Interviewer: The target is the Co-chaperone DjlA N-terminal domain-containing protein from a Marinimicrobia bacterium.

Target sequence: MDNQPEMTPLEAVTHLFVCLILADGRMDFEEREAWADAITELFPNHTEGRAVDFMQDASRTILMMDSFGRRNYAVGLCSMIKAHFSDDDLQNKFGPKVASLVEADGMVFSSEKEMVEDIEKELGIKITLED

Starting nanobody, numbered sequentially: QVQLQESGGGLVQAGGSLRLSCAASGTTLRIYAMGWYRQAPGKERELVAGINDNGSTKYADSVKGRFTISRDNAKNTVYLQMNSLKPEDTAVYYCAVYIDLDVSRFLLRQYWGQGTQVTVSS

The two are predicted to dock like this:
Amino acid sequence: MDNQPEMTPLEAVTHLFVCLILADGRMDFEEREAWADAITELFPNHTEGRAVDFMQDASRTILMMDSFGRRNYAVGLCSMIKAHFSDDDLQNKFGPKVASLVEADGMVFSSEKEMVEDIEKELGIKITLED
Amino acid sequence: QVQLQESGGGLVQAGGSLRLSCAASGTTLRIYAMGWYRQAPGKERELVAGINDNGSTKYADSVKGRFTISRDNAKNTVYLQMNSLKPEDTAVYYCAVYIDLDVSRFLLRQYWGQGTQVTVSS
Repeated sequence: MDNQPEMTPLEAVTHLFVCLILADGRMDFEEREAWADAITELFPNHTEGRAVDFMQDASRTILMMDSFGRRNYAVGLCSMIKAHFSDDDLQNKFGPKVASLVEADGMVFSSEKEMVEDIEKELGIKITLED
Repeated sequence: QVQLQESGGGLVQAGGSLRLSCAASGTTLRIYAMGWYRQAPGKERELVAGINDNGSTKYADSVKGRFTISRDNAKNTVYLQMNSLKPEDTAVYYCAVYIDLDVSRFLLRQYWGQGTQVTVSS
């Protein structure tokens, strides 16, 4: 019997955001704040301490992956996220927050663009990034 | 200012061993994770081995069973014991550390060493 604990939606979103943040190996203040803004909008009743715990756990997991592993992990997280949000919320709330996160440092790496494309496919949304 | 001092690289024959060391200095902040990456000619930089603050480790498939990562928290030093070396292990090896700059907000910053050459001759 496979009794792996199901991730909460907050946990899944946090892990996905960390996949994007750590693409260049850094978690700058602007990216950390972009994540915080996203979870506040998406999960207005979240507990701050719990969210920070999820961020630390995500970082432990994701730092130990290569780029291929991170991309596959992000795709797997999308199924849990899709199950939680309506199509309208995915397109009009979640998508813009991913865009804000990726653009927070003023640069968009090619690995981030590829991961965003995977997210678009898995969630059925369009995420517009500036060059 | 955080500084990483790498040592232990060099030339070794296939089947031989090397031990890499990387000491982090210039900080009293929590070192969240430490690891080794490598970049071979014509290839992208890849994770070789990593070790978290809780002692959990991860290895690239190509080095499992041959390489061992460890850390000495008292010295802020990470080690990579490389056994049964092969010519395909030839690369510049980079130490990386992740430091939590603000415990209340969990702001990670990655720092890199300058790299040490490992060359494995056949």

Designer: All structures and effects on binding here are computed predictions, not laboratory measurements.

Interviewer: The first candidate combines Y32P, N52Y and Y98Q in the binder. What do the original residues touch?

Designer: Y32 in CDR1 hydrogen-bonds to the backbone of target Q56 and R60 and packs against S59, R60 and L63. N52 in CDR2 rests on target R60, and Y98 in CDR3 on G25 and L63. Predicted binding is weaker, with no reliable pose, and no single change can be blamed.

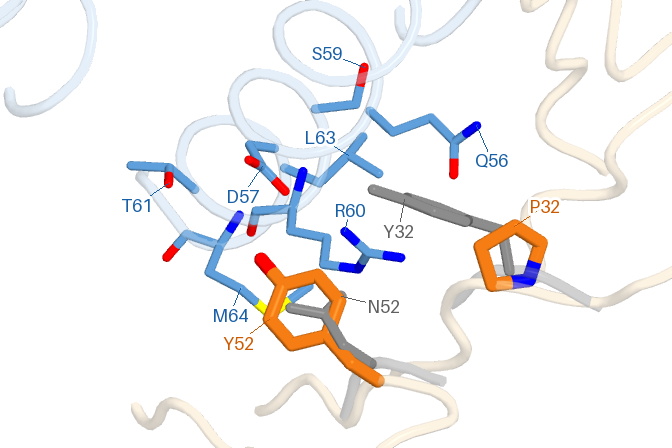
N52Y and Y32P are overlaid on the earlier pose near target Q56, R60 and L63, with old side chains gray, new ones orange and target residues blue. In every panel, a dashed line is a polar contact in that particular model; the text follows the consensus of the predictions, so the two can differ.

Interviewer: What about L107W, in CDR3?

Designer: L107 lies against target F29 and R32. The change is a predicted loss, leaving the pose uncertain. Tryptophan may be too bulky here.

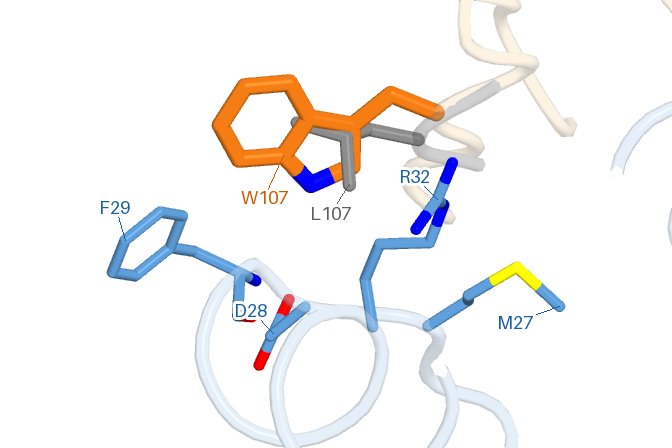
L107W is shown with target M27, D28, F29 and R32.

Interviewer: And Y98W, at the tyrosine touching target G25 and L63?

Designer: That is expected to be a stronger binder, and becomes the running best. Tryptophan still packs on L63 and hydrogen-bonds to the G25 backbone, so its ring probably suits a spot offering both a nonpolar side chain and an exposed backbone.

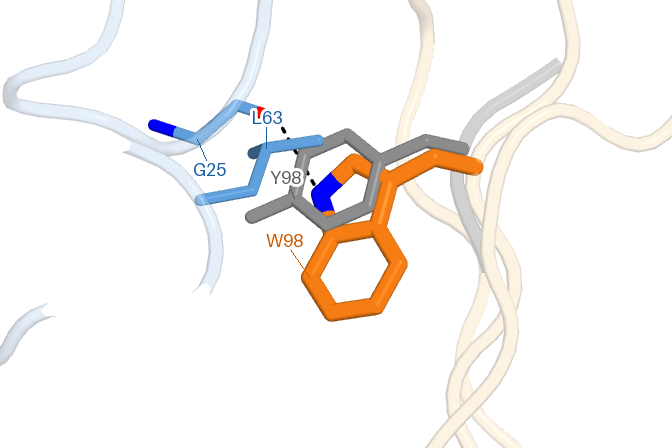
Y98W is shown with target G25 and L63.

Interviewer: How does D53E fare in CDR2?

Designer: D53 forms a salt bridge with target R60. Predicted binding is weaker, and the binder has no dependable placement. Glutamate keeps the charge, so the shorter reach of aspartate may matter.

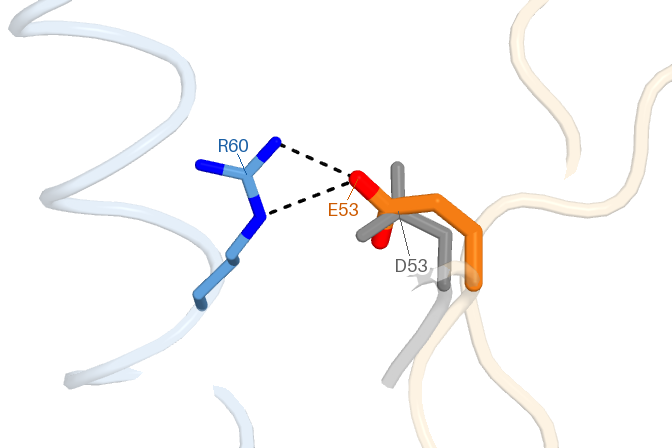
D53E is shown with target R60.

Interviewer: What happens with L108D, in CDR3?

Designer: L108 makes a backbone-to-backbone hydrogen bond with target M27. The predicted loss is large, with no clear pose. Aspartate could still make that bond, so the likelier problem is a charge in nonpolar surroundings.

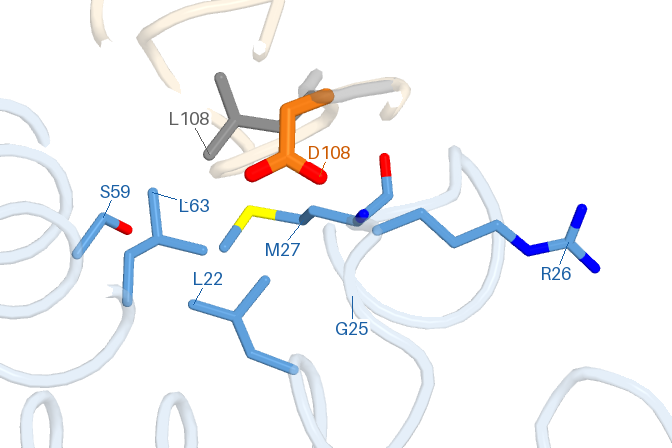
L108D is overlaid on the earlier pose near target L22, M27 and L63.

Interviewer: N54S changes a CDR2 residue that only grazes target R60. Does it matter?

Designer: Predicted binding is much weaker, and the pose is unresolved. So light a contact doesn't explain that.

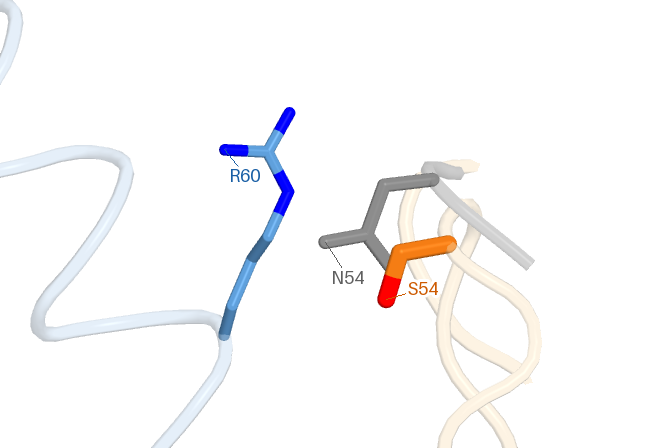
N54S is shown with target R60.

Interviewer: And L107D?

Designer: In the running best, L107 packs against target R32. This is expected to be a weaker binder, without a trustworthy pose, despite the opposite charges. Since tryptophan also loses, leucine's moderate size and nonpolar character may both count.

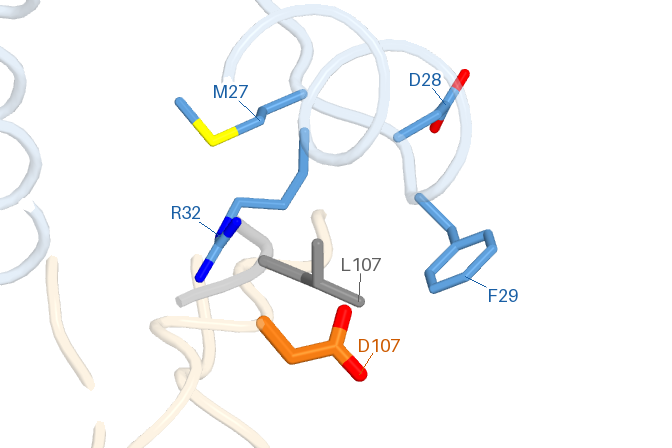
L107D is shown with target M27, D28, F29 and R32.

Interviewer: What does L108K do at the leucine bonded to target M27's backbone?

Designer: It gives a large predicted loss and no settled pose. Both charges fare badly, suggesting a need for a hydrophobic side chain.

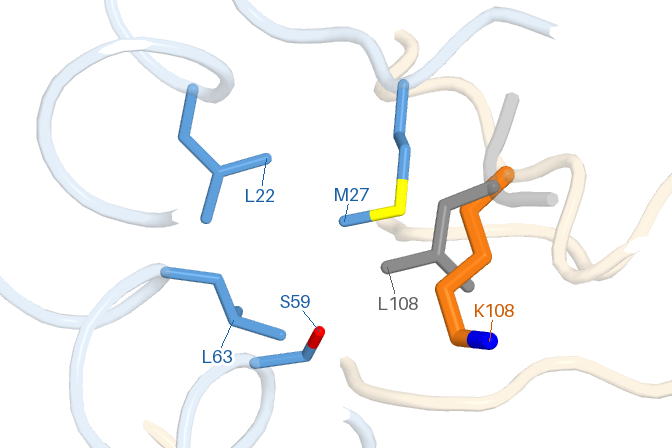
L108K is shown with target L22, M27, S59 and L63.

Interviewer: And L108P, at that same backbone contact?

Designer: Predicted binding is again much weaker, the placement doubtful. Proline is nonpolar, but it lacks a backbone NH and restricts the chain's shape, which could disrupt the pairing with target M27.

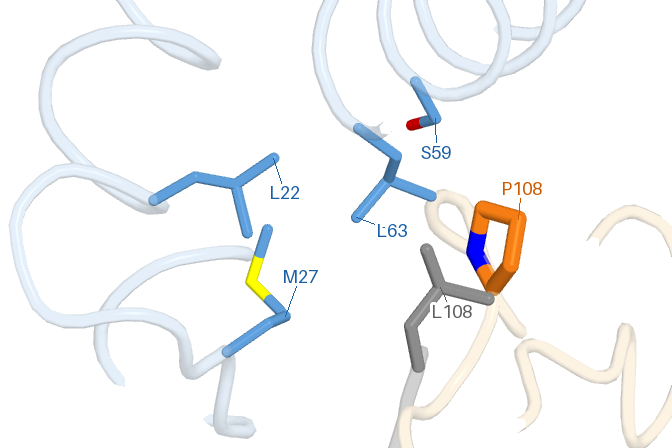
L108P is shown with target L22, M27, S59 and L63.

Interviewer: How about N54F, at the asparagine brushing target R60?

Designer: It is expected to be a much weaker binder, with no reliable pose. Smaller and larger replacements both lose. Asparagine may support the shape of CDR2, though the contacts don't show that.

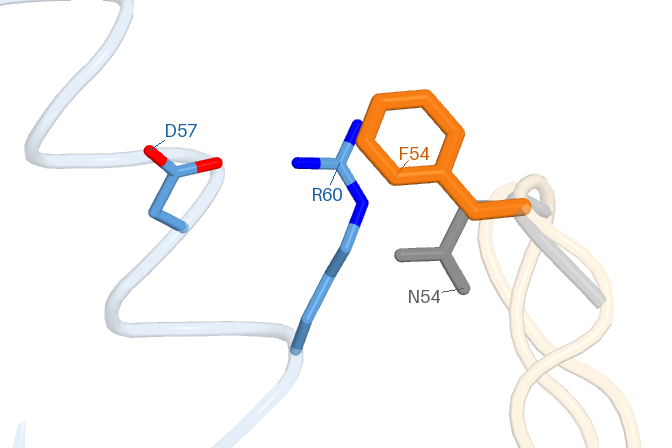
N54F is overlaid on the earlier pose near target D57 and R60.

Interviewer: This candidate combines Y32D, K58R and W98V. What do those positions touch?

Designer: Binder Y32 lies along the target helix at Q56, S59, R60 and L63. K58 in CDR2 packs on target M64, and W98 meets G25 and L63. The predicted loss is large and the pose uncertain. Removing two aromatic rings may cost packing, but the effects can't be separated.

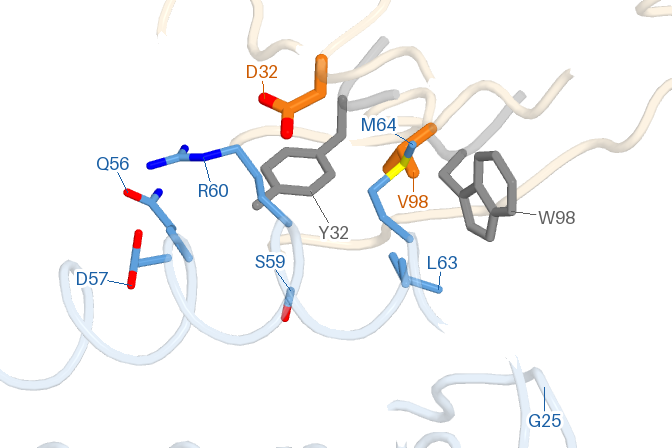
Y32D and W98V are shown with target G25, Q56, R60, L63 and M64.

Interviewer: What about A33V in CDR1, where alanine lightly touches target L63 and M64?

Designer: Predicted binding is about the same, so alanine stays. Valine packs on L63, and binder W98 gains packing on target L22, G25 and R26. However, binder Y32 loses its packing on L63, and both Y32 and N52 lose hydrogen bonds to target R60's backbone. The gains and losses seem to cancel.

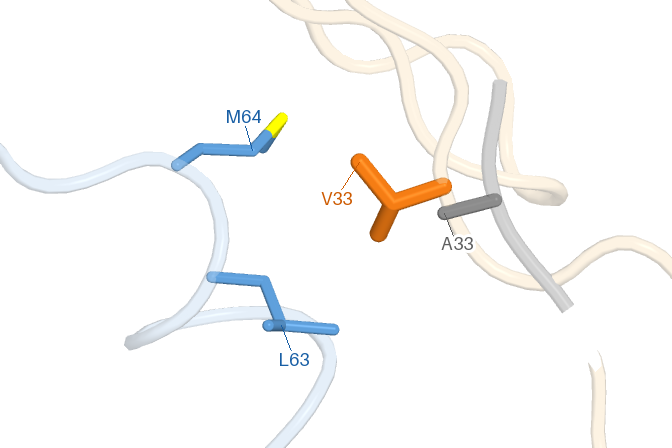
A33V is shown with target L63 and M64.

Interviewer: And R105Y, in CDR3?

Designer: R105 packs on target F29, and its backbone hydrogen-bonds to target R32. The change is a predicted gain and joins Y98W in the running best. Tyrosine keeps both contacts, packs against R32 and hydrogen-bonds to target E33. A neutral ring probably suits the neighboring arginine better than another positive charge.

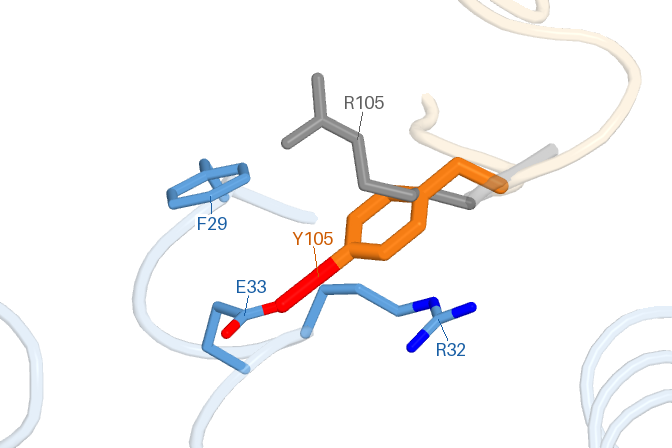
R105Y is shown with target F29, R32 and E33.

Interviewer: What does Y32L do alone?

Designer: It replaces the tyrosine that bonds to the backbone of target Q56 and R60 and packs on S59, R60 and L63. Predicted binding is essentially unchanged, and the running best stands. Leucine packs only on R60, while binder N52 picks up target M64. Tyrosine's hydrogen bonds therefore look dispensable.

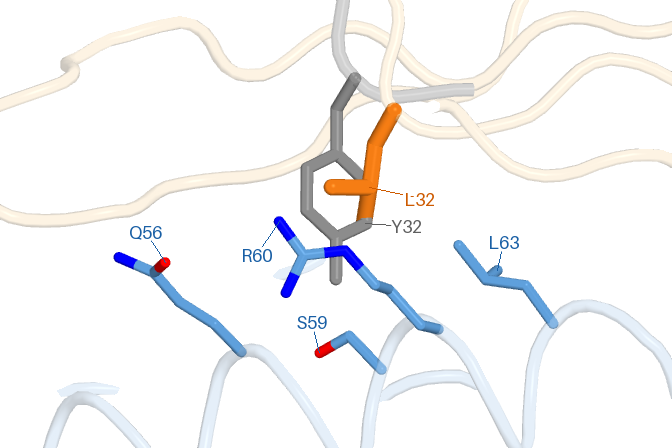
Y32L is shown with target Q56, S59, R60 and L63.

Interviewer: And D53Y, at the salt bridge to target R60?

Designer: That is expected to be a much weaker binder, with no clear placement. Tyrosine removes the charge and adds bulk. Together with D53E, this suggests a preference for a short acidic side chain.

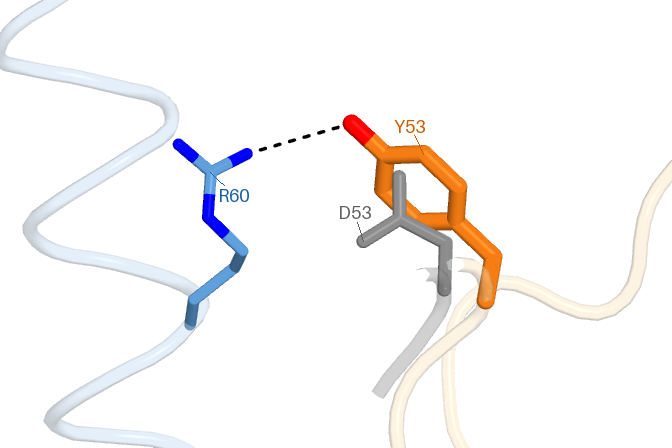
D53Y is shown with target R60.

Interviewer: How do Y32G, W98H and Y105F fare together?

Designer: Binder Y32 contacts the target helix from Q56 to L63, W98 meets target G25 and L63, and Y105 touches target F29, R32 and E33. Predicted binding is much weaker, with no dependable pose. Glycine removes a side chain, histidine shrinks a ring and phenylalanine drops a hydroxyl. Any of these could contribute.

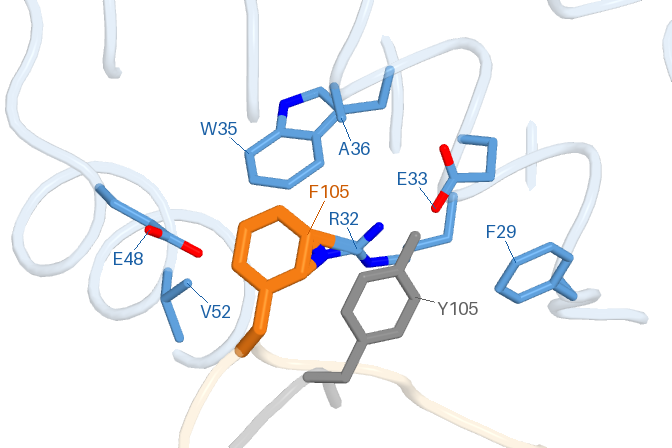
Y105F is shown with target F29, R32 and E33.

Interviewer: What about Y32L with N52L and S56P?

Designer: Binder Y32 again lies along target Q56, S59, R60 and L63. N52 packs on R60 and bonds to its backbone, while binder S56 in CDR2 has no consistent contact. The combination is a predicted gain and becomes the running best.

L32 packs on target L63, L52 on R60 and M64, and P56 skims M64. Binder A33 gains packing on L63, and framework L47 gains packing and a backbone hydrogen bond with target D66. Binder Y105 loses its R32 packing and E33 bond, and F106 loses contact with target M27. Better hydrophobic cover of L63 and M64 may explain the gain. Y32L alone makes little predicted difference, but the credit can't be divided among the three.

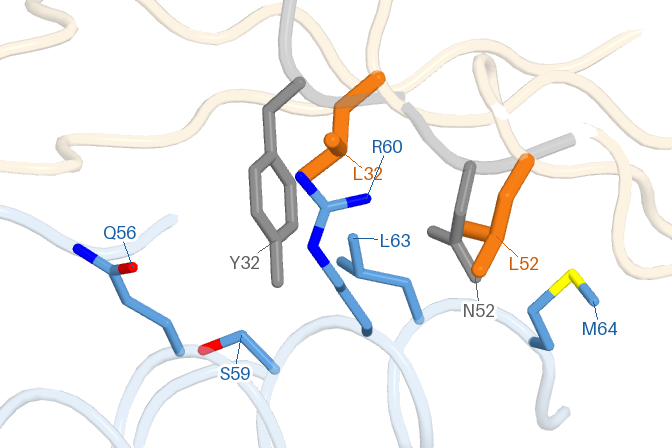
Y32L and N52L are shown with target Q56, S59, R60, L63 and M64.

Interviewer: Which design is best overall?

Designer: That one, carrying Y32L, N52L, S56P, Y98W and R105Y. It is expected to be a much stronger binder than the start, and its interface is modelled with confidence.

Final sequence: QVQLQESGGGLVQAGGSLRLSCAASGTTLRILAMGWYRQAPGKERELVAGILDNGPTKYADSVKGRFTISRDNAKNTVYLQMNSLKPEDTAVYYCAVWIDLDVSYFLLRQYWGQGTQVTVSS

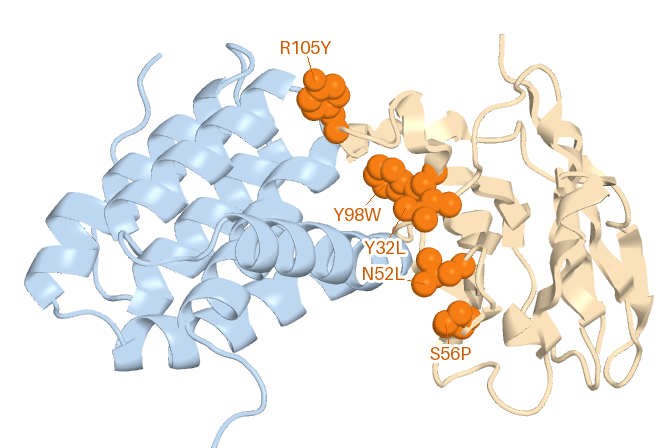
The final complex shows the target in pale blue and the binder in pale orange, with changed side chains as orange spheres.

Interviewer: What does this target want from a binder?

Designer: The predictions favor hydrophobic cover for target L63 and M64, supplied by binder L32, A33 and L52, with W98 spanning target L22, G25 and L63. They favor a short acid, binder D53, facing target R60, and tyrosine over arginine at binder 105, beside target R32. CDR3 pairs backbone to backbone with the target loop, L108 with M27 and Q110 with G25, and L108 also packs on M27 and L63.

On the binder, the predictions argue against charge or proline at 108, tryptophan or aspartate at 107, and glutamate or tyrosine at 53. They also favor keeping N54, although its contacts don't reveal why.